# Designing a minibinder against an aldo-keto reductase

The target is an aldo-keto reductase from Pseudomonadota.

Target sequence: MSSVTLSGRGTLGDRQVYRLGYGAMQLAGPGVFGPPKDPEEAVRVLQAAVEAGINHIDTSDFYGPHVTNQLIRKALHPYPDDLCIVTKVSARRDEKGNWLPAMSPAELTQAVEDNLRHLGLRYWKWLICAVC

Starting binder sequence: VRYRRRSSRRRLDDDVDVEVRVYARPGVSARLAAAVAEAAFALAEAIEEALRGSDRPLPVVEFRALDPDGELLFHVEIVLERRPR

Here is the predicted structure of the unmutated complex.
């Protein structure tokens, strides 16, 4: 049994996952803005986490922006059936990396669509979306 | 929400130390927090192998075991540090 399973099980939405998951925010560059120094290391970290048994990843399209989701797609697509990706909406980044609210219905809809596109998903089989 | 921090350190490889910091809500048992820490060390080992040659650690943030109200039971940081010399 994978040693990640020692964390026990929890629930994300209607999905069962191991309690320890991977937080992808730090795959982006400094200030959660722009790409990492070594994108291939980011890919290897993601692959290693899933190979070790991690079955949920916390992300957002506003990390980077877009960068973190694109790295997840690069590293892991096609996704294992038991992988749960949790994303977040209600913020956006400007060209200087500032955090801005994005909470109108149109903005929230666009953020969900952007998450799906950048992760390479056509529907939410692998995705849970939270409003921050 | 206040979290209780527990940290532990291990030597992971030749020159790599790992620190696992588990921040748990009050009421989470020490046994469960220890189990999460053990899982985090296993993940740290896998990440260290993937990060050969890196000159800085990457903390890993875990979000898990949400109660029905969506509150986080644990926050976990994994810090990989390369020892000097």
């Amino acid at each position: 049994m994978s040693s990640v399973t020692l964390s026990g099980r929890g629930t994300l939405g209607d999905r069962q996952v191991y309690r320890l998951g991977y937080g992808a925010m730090q795959l982006a560059g400094p200030g959660v803005f722009g790409p990492p120094k070594d994108p291939e290391e980011a890919v290897r970290v993601l692959q290693a986490a899933v190979e070790a048994g991690i079955n949920h990843i916390d992300t957002s399209d506003f990390y980077g922006p877009h960068v973190t989701n694109q790295l997840i797609r690069k590293a892991l697509h096609p996704y294992p059936d038991d992988l749960c990706i949790v994303t977040k909406v209600s913020a956006r980044r400007d060209e200087k990396g500032n955090w801005l609210p994005a909470m109108s219905p149109a903005e929230l809809t666009q953020a969900v669509e952007d998450n799906l596109r950048h992760l390479g998903l056509r529907y939410w089989k692998w995705l849970i979306c939270a409003v921050c | 929400v206040r979290y209780r921090r527990r940290s532990s350190r291990r030597r992971l490889d030749d020159d790599v130390d790992v620190e696992v910091r588990v921040y748990a809500r009050p009421g989470v048992s020490a046994r469960l927090a220890a189990a999460v820490a053990e899982a985090a060390f296993a993940l740290a080992e896998a990440i260290e192998e993937a990060l050969r040659g890196s000159d800085r650690p990457l903390p890993v943030v875990e979000f898990r075991a949400l109660d029905p109200d969506g509150e986080l039971l644990f926050h976990v940081e994994i810090v990989l540090e390369r020892r000097p010399r």

All structures and binding outcomes here are computed predictions, not measurements.

## The third strand and its flanking loops

The first round tries P to D at binder position 57, a mutation predicted to spare affinity for the target. The loop proline makes no lasting contact, and the aspartate only grazes target E41. The starting design remains the parent sequence.

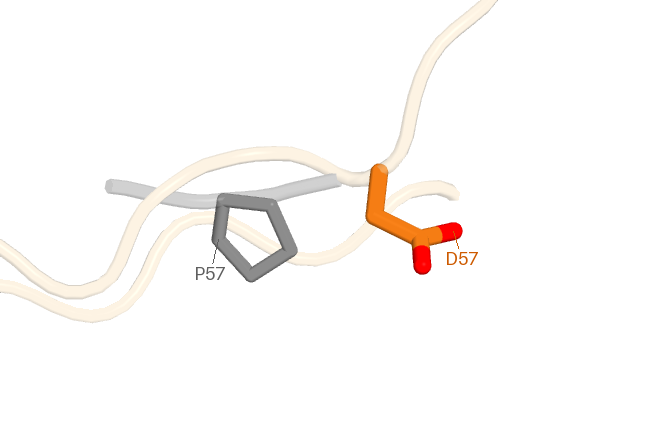
P to D at position 57, with the old binder laid onto the new pose and no target residue near enough to draw; close-ups show old side chains in gray, new ones in orange and target residues in blue. The close-ups each come from a single predicted structure, whose polar contacts are dashed; the text goes by what most predictions agree on, which may be fewer bonds.

For F to A at position 63, the predicted binding verdict is strongly favorable. The phenylalanine, in the binder's third strand, has no stable target contact, whereas the alanine rests against target L20. Binder A39 also reaches L20, although binder R64 now lies near the like charge of target K88. Removing the ring probably lets the strand settle closer to the target. This variant becomes the parent sequence.

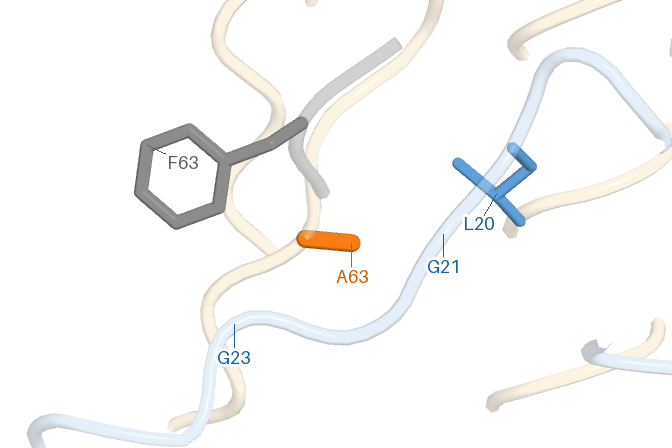
F to A at position 63, with the old binder laid onto the new pose, beside target L20, G21 and G23.

Bearing A to G at position 63, the binder is predicted to bind with about unchanged strength. Glycine only brushes target L20, G21 and G23, but binder L66 gains a backbone hydrogen bond to target R19, and binder R64 is no longer close to target K88. Smallness seems to matter more here than the methyl group itself. The parent sequence keeps alanine.

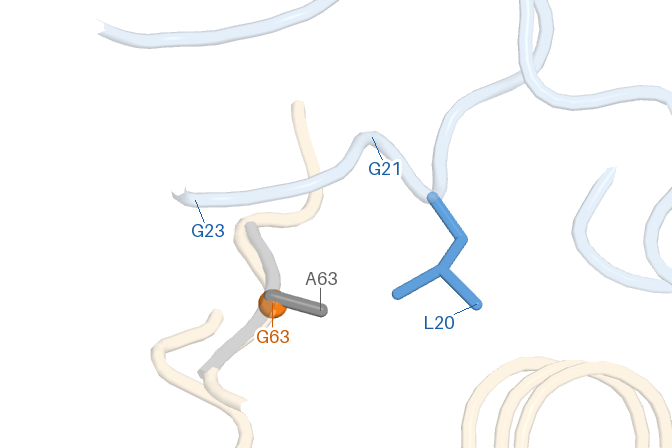
A to G at position 63, beside target L20, G21 and G23.

The next round combines R to Q at position 64, L to I at position 66 and P to A at position 68. Predicted binding is enhanced. Binder R64 forms a salt bridge with target D58 but sits near target K88. The neutral glutamine gives up both, keeps the backbone pairing with target G21 and adds side-chain hydrogen bonds to the backbone of G21 and Y22.

Binder I66 retains the leucine's contact with target L12, adds G10 and R19, and pairs with the R19 backbone. In the following loop, where proline had no lasting contact, binder A68 and G70 both hydrogen-bond to the backbone of target T11. Extended backbone pairing plausibly explains the gain, though no single mutation can take the credit. All three enter the parent sequence.

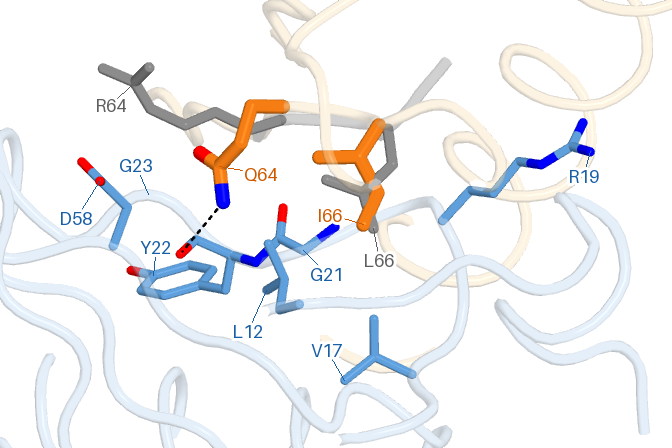
R to Q at position 64 and L to I at position 66, with target L12, V17, R19, G21, Y22, G23 and D58.

## The helix face and the neighboring strand

With A to Y at position 39, the variant falls far below the parent sequence in predicted binding. The alanine, on the binder's first helix, nestles among target V4, S7 and L20. With tyrosine, the model cannot place the binder reliably, which suggests that the space is too tight for a ring. Alanine stays.

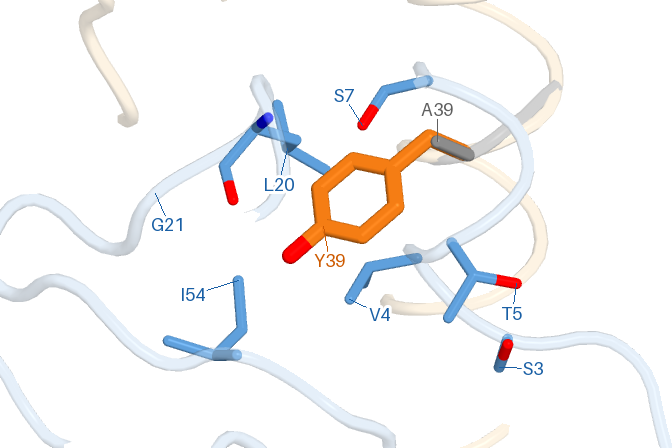
A to Y at position 39, with the variant laid onto the earlier pose, among target S3, V4, T5, S7, L20, G21 and I54.

Carrying I to W at position 66, the binder is expected to attach less firmly. Tryptophan keeps the contact with target L12 but loses G10 and R19, including the backbone pairing. Binder Q64 also loses its side-chain hydrogen bonds to target G21 and Y22. The bulky indole probably pushes the strand out of position, and isoleucine is retained.

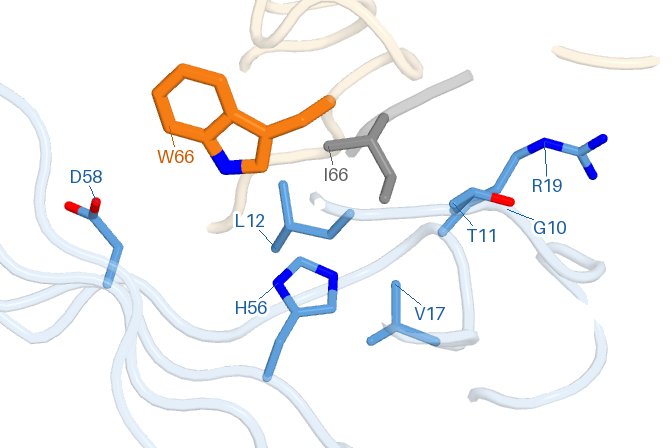
I to W at position 66, with target G10, T11, L12, V17, R19, H56 and D58.

The L to K mutation at position 43 severely compromises predicted affinity. This helix leucine lies in a hydrophobic patch formed by target L20, A49 and I54, and the lysine variant has no dependable binding mode. Burying a charge among these nonpolar groups is likely to be costly. The mutation is dropped.

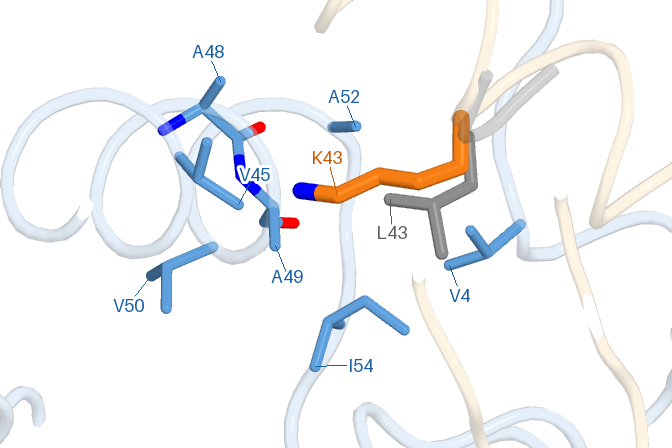
L to K at position 43, with the variant laid onto the earlier pose, near target V4, V45, A48, A49, V50, A52 and I54.

For L to W at position 43, the computed binding verdict is strongly unfavorable. The leucine's fit against target L20, A49 and I54 again gives way to an uncertain placement. Since tryptophan is largely nonpolar, the patch appears to select for size and shape as well as hydrophobicity. Leucine stays.

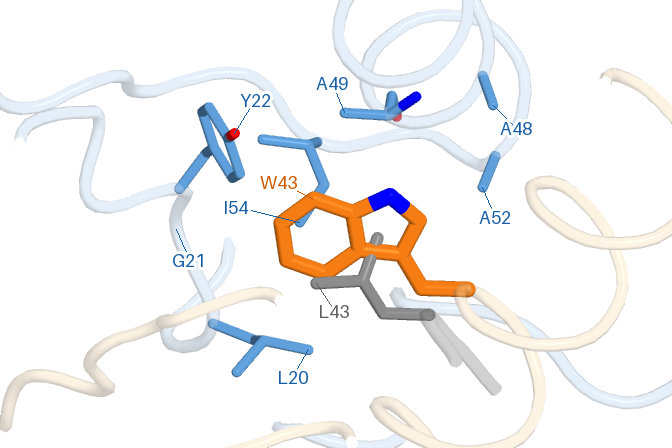
L to W at position 43, near target L20, G21, Y22, A48, A49, A52 and I54.

## The ends of the third strand

With A to L at position 68, the binder is predicted to bind about as strongly as before. Leucine preserves the backbone pairing with target T11 and adds further hydrogen bonding to it through the main chain. This loop position seems to work through its backbone amide, which alanine and leucine can donate and proline cannot. The parent sequence is unchanged.

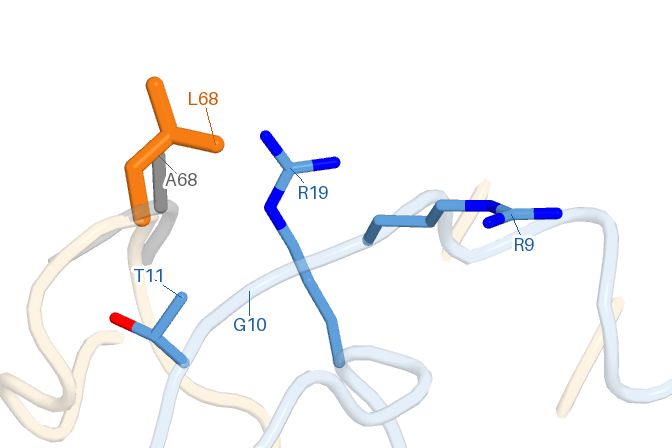
A to L at position 68, beside target R9, G10, T11 and R19.

Here the mutation is E to Q at position 62, and modelled binding is essentially unaffected. Glutamine keeps the backbone pairing with target G23 and still leans on target Q26, but loses the hydrogen bond to Q26. Binder R56 also loses its salt bridge with target D38. Neither interaction appears essential, and glutamate is retained.

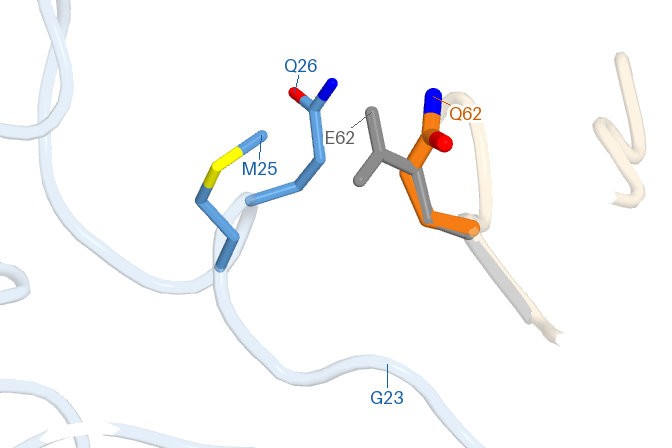
E to Q at position 62, with target G23, M25 and Q26.

## Across the helix and sheet

This round brings together A to Y at position 39, L to Q at position 51 and D to S at position 67. The set is predicted to bind far more weakly than the parent sequence, and the binder adopts a different pose.

Binder Y39 leaves the alanine's site at target V4, S7 and L20 for target S90, M103, L108, C129 and V131. Binder Q51 trades the leucine's contacts with target E41 and V45 for Y123 and the W124 backbone. Binder S67 loses the aspartate's faint contacts around target T11. Tyrosine alone is already enough to unsettle the pose, so the effects of the other two mutations are unclear. None is kept.

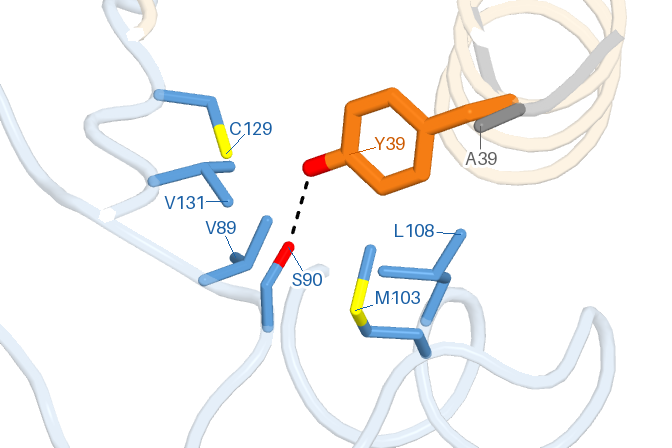
A to Y at position 39, with the old binder laid onto the new pose, near target V89, S90, M103, L108, C129 and V131.

Carrying V to Q at position 36, E to F at position 38 and A to V at position 65, the binder is expected to attach about equally firmly. On the helix, Q36 exchanges a slight contact with target L20 for a hydrogen bond to the target S7 backbone, while F38 is as peripheral as the glutamate. On the strand, V65 covers target R19 and L20 as alanine does. Binder L32 and A63 lose their packing against R19 and L20 respectively, so gains and losses may cancel. The set is not carried forward.

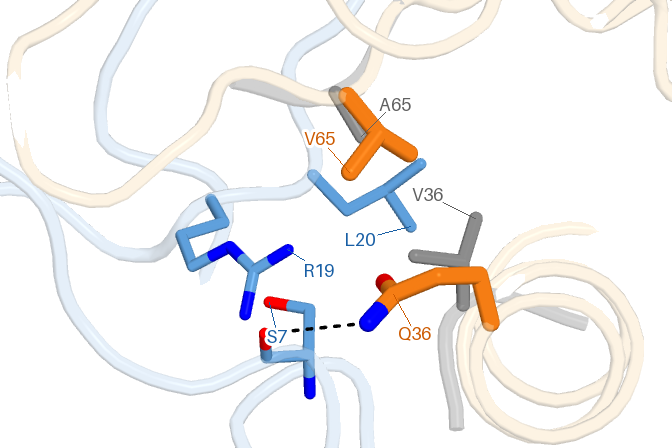
A to V at position 65 and V to Q at position 36, with target S7, R19 and L20.

The L to M mutation at position 51 lowers predicted affinity. Both helix side chains lie against target E41 and V45, so the local contacts do not explain the drop. Elsewhere, binder Q64 loses its side-chain hydrogen bonds to target G21 and Y22, which may reflect a small shift of the whole binder. Leucine stays.

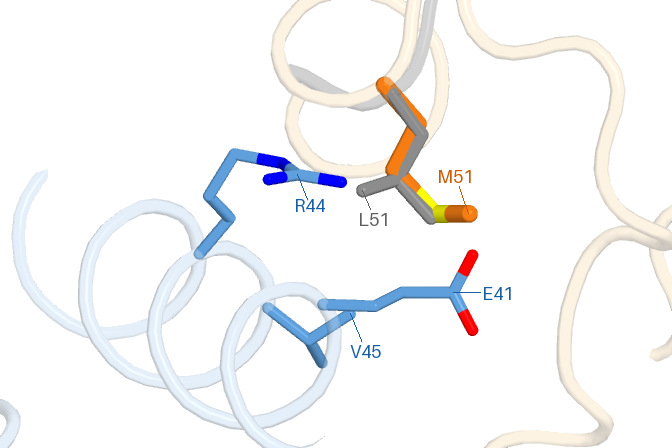
L to M at position 51, beside target E41, R44 and V45.

For A to G at position 42, the predicted binding verdict is favorable. Alanine presses against target S2 and S3, which glycine merely skims. One helical turn away, binder E38 gains a hydrogen bond to target S2 and contact with L6. Glycine usually destabilizes a helix, but here it may make room for the target's N-terminal segment. The mutation joins the parent sequence.

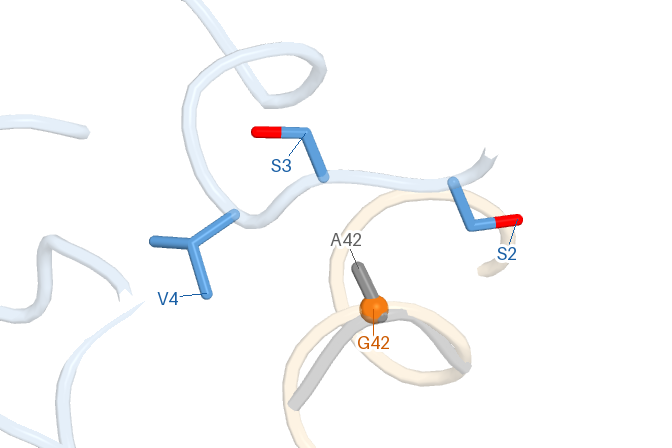
A to G at position 42, beside target S2, S3 and V4.

Bearing A to L at position 63, the binder is predicted to bind much less strongly. Leucine keeps the contact with target L20 and adds Y22, but binder A39 and L43 both lose L20. As with the original phenylalanine, a large side chain here seems to hold the helix away from L20. Alanine is retained.

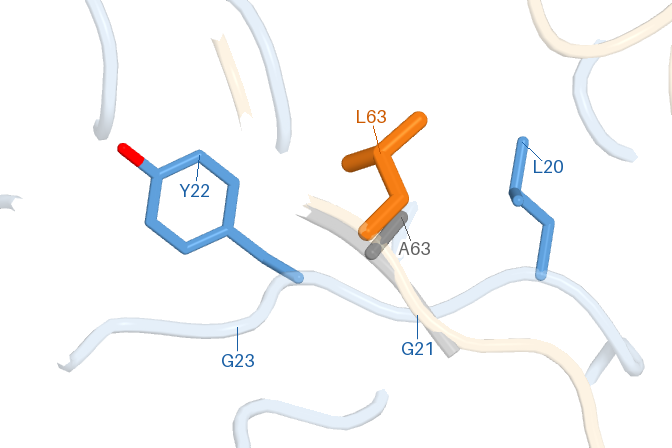
A to L at position 63, with target L20, G21, Y22 and G23.

## The rim of the interface

Here the helix carries E to T at position 38, and computed binding is about the same. Threonine gives up the glutamate's hydrogen bond to target S2 and only brushes S3 and L6. That bond therefore seems dispensable, and is unlikely by itself to explain the benefit of glycine at binder position 42. The parent sequence is unchanged.

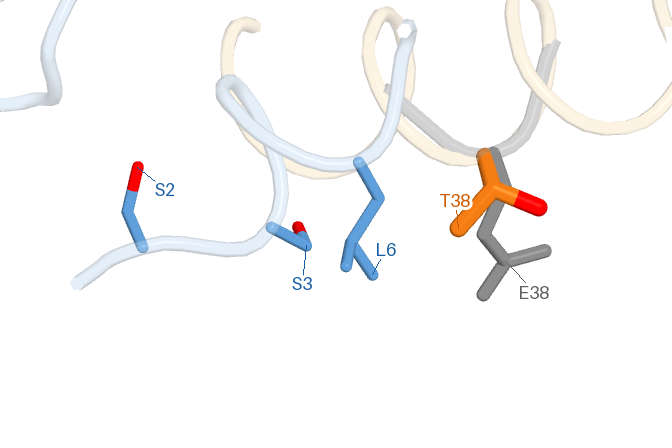
E to T at position 38, near target S2, S3 and L6.

With V to F at position 76, predicted binding falls below that of the parent sequence. The valine, on the binder's fourth strand, only just reaches target L20. Phenylalanine sits firmly against it, but binder A39 and A63 lose their own contacts with L20, so the ring probably crowds them out. Valine stays.

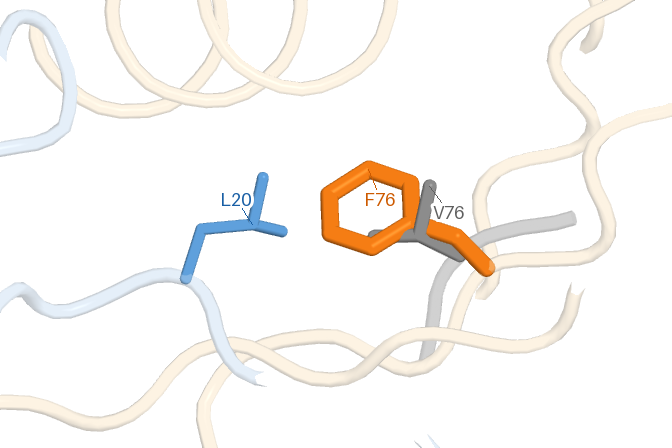
V to F at position 76, beside target L20.

Carrying D to H at position 69, the binder is expected to attach with much the same firmness. Both loop residues make only glancing contact with target T11, so the charge here seems to matter little. The mutation is not kept.

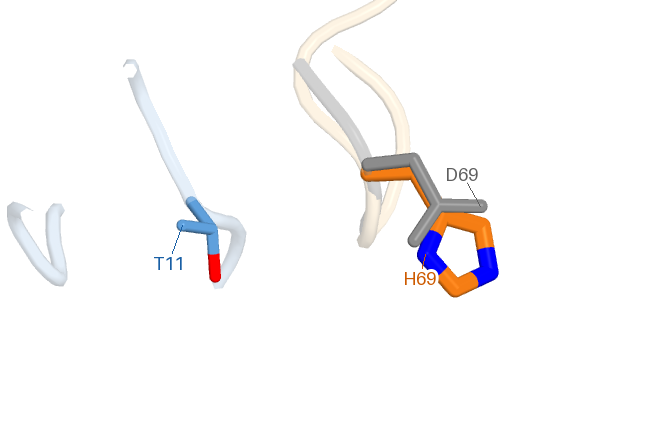
D to H at position 69, beside target T11.

## What the target wants

The best design differs from the start by A to G at position 42, F to A at position 63, R to Q at position 64, L to I at position 66 and P to A at position 68. It is predicted to bind far better than the starting design, and its modelled interface is confident.

Final binder sequence: VRYRRRSSRRRLDDDVDVEVRVYARPGVSARLAAAVAEAAFGLAEAIEEALRGSDRPLPVVEAQAIDADGELLFHVEIVLERRPR

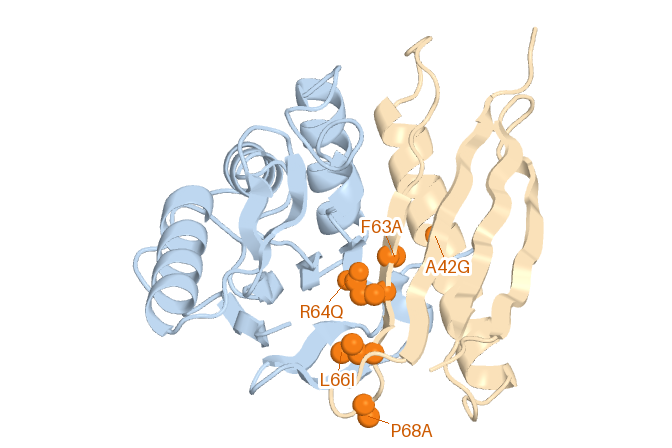
The final complex, with the target in pale blue, the binder in pale orange and the side chains that differ from the start as orange spheres.

The predictions favor a binder that lays its third strand and the following loop along the target backbone. Binder positions 62, 64 and 66 pair with target G23, G21 and R19, while 68 and 70 pair with T11. Position 63 needs to be small, either alanine or glycine. Glutamine at 64, isoleucine at 66 and a non-proline residue at 68 are favored as a group.

On the helix, the predictions favor alanine at 39, glycine at 42 and leucine at 43 and 51. Binder A39, L43, A63 and A65 share target L20, and L43 also covers target A49 and I54. Binder positions 38, 57 and 69 tolerate the replacements tried, as do the side chains at 62 and 68.

The substitutions to avoid are bulky residues at 39, 63, 66 and 76, lysine or tryptophan at 43, and methionine at 51. Around target L20, the predictions favor several compact side chains sharing the surface over a large one that displaces its neighbors.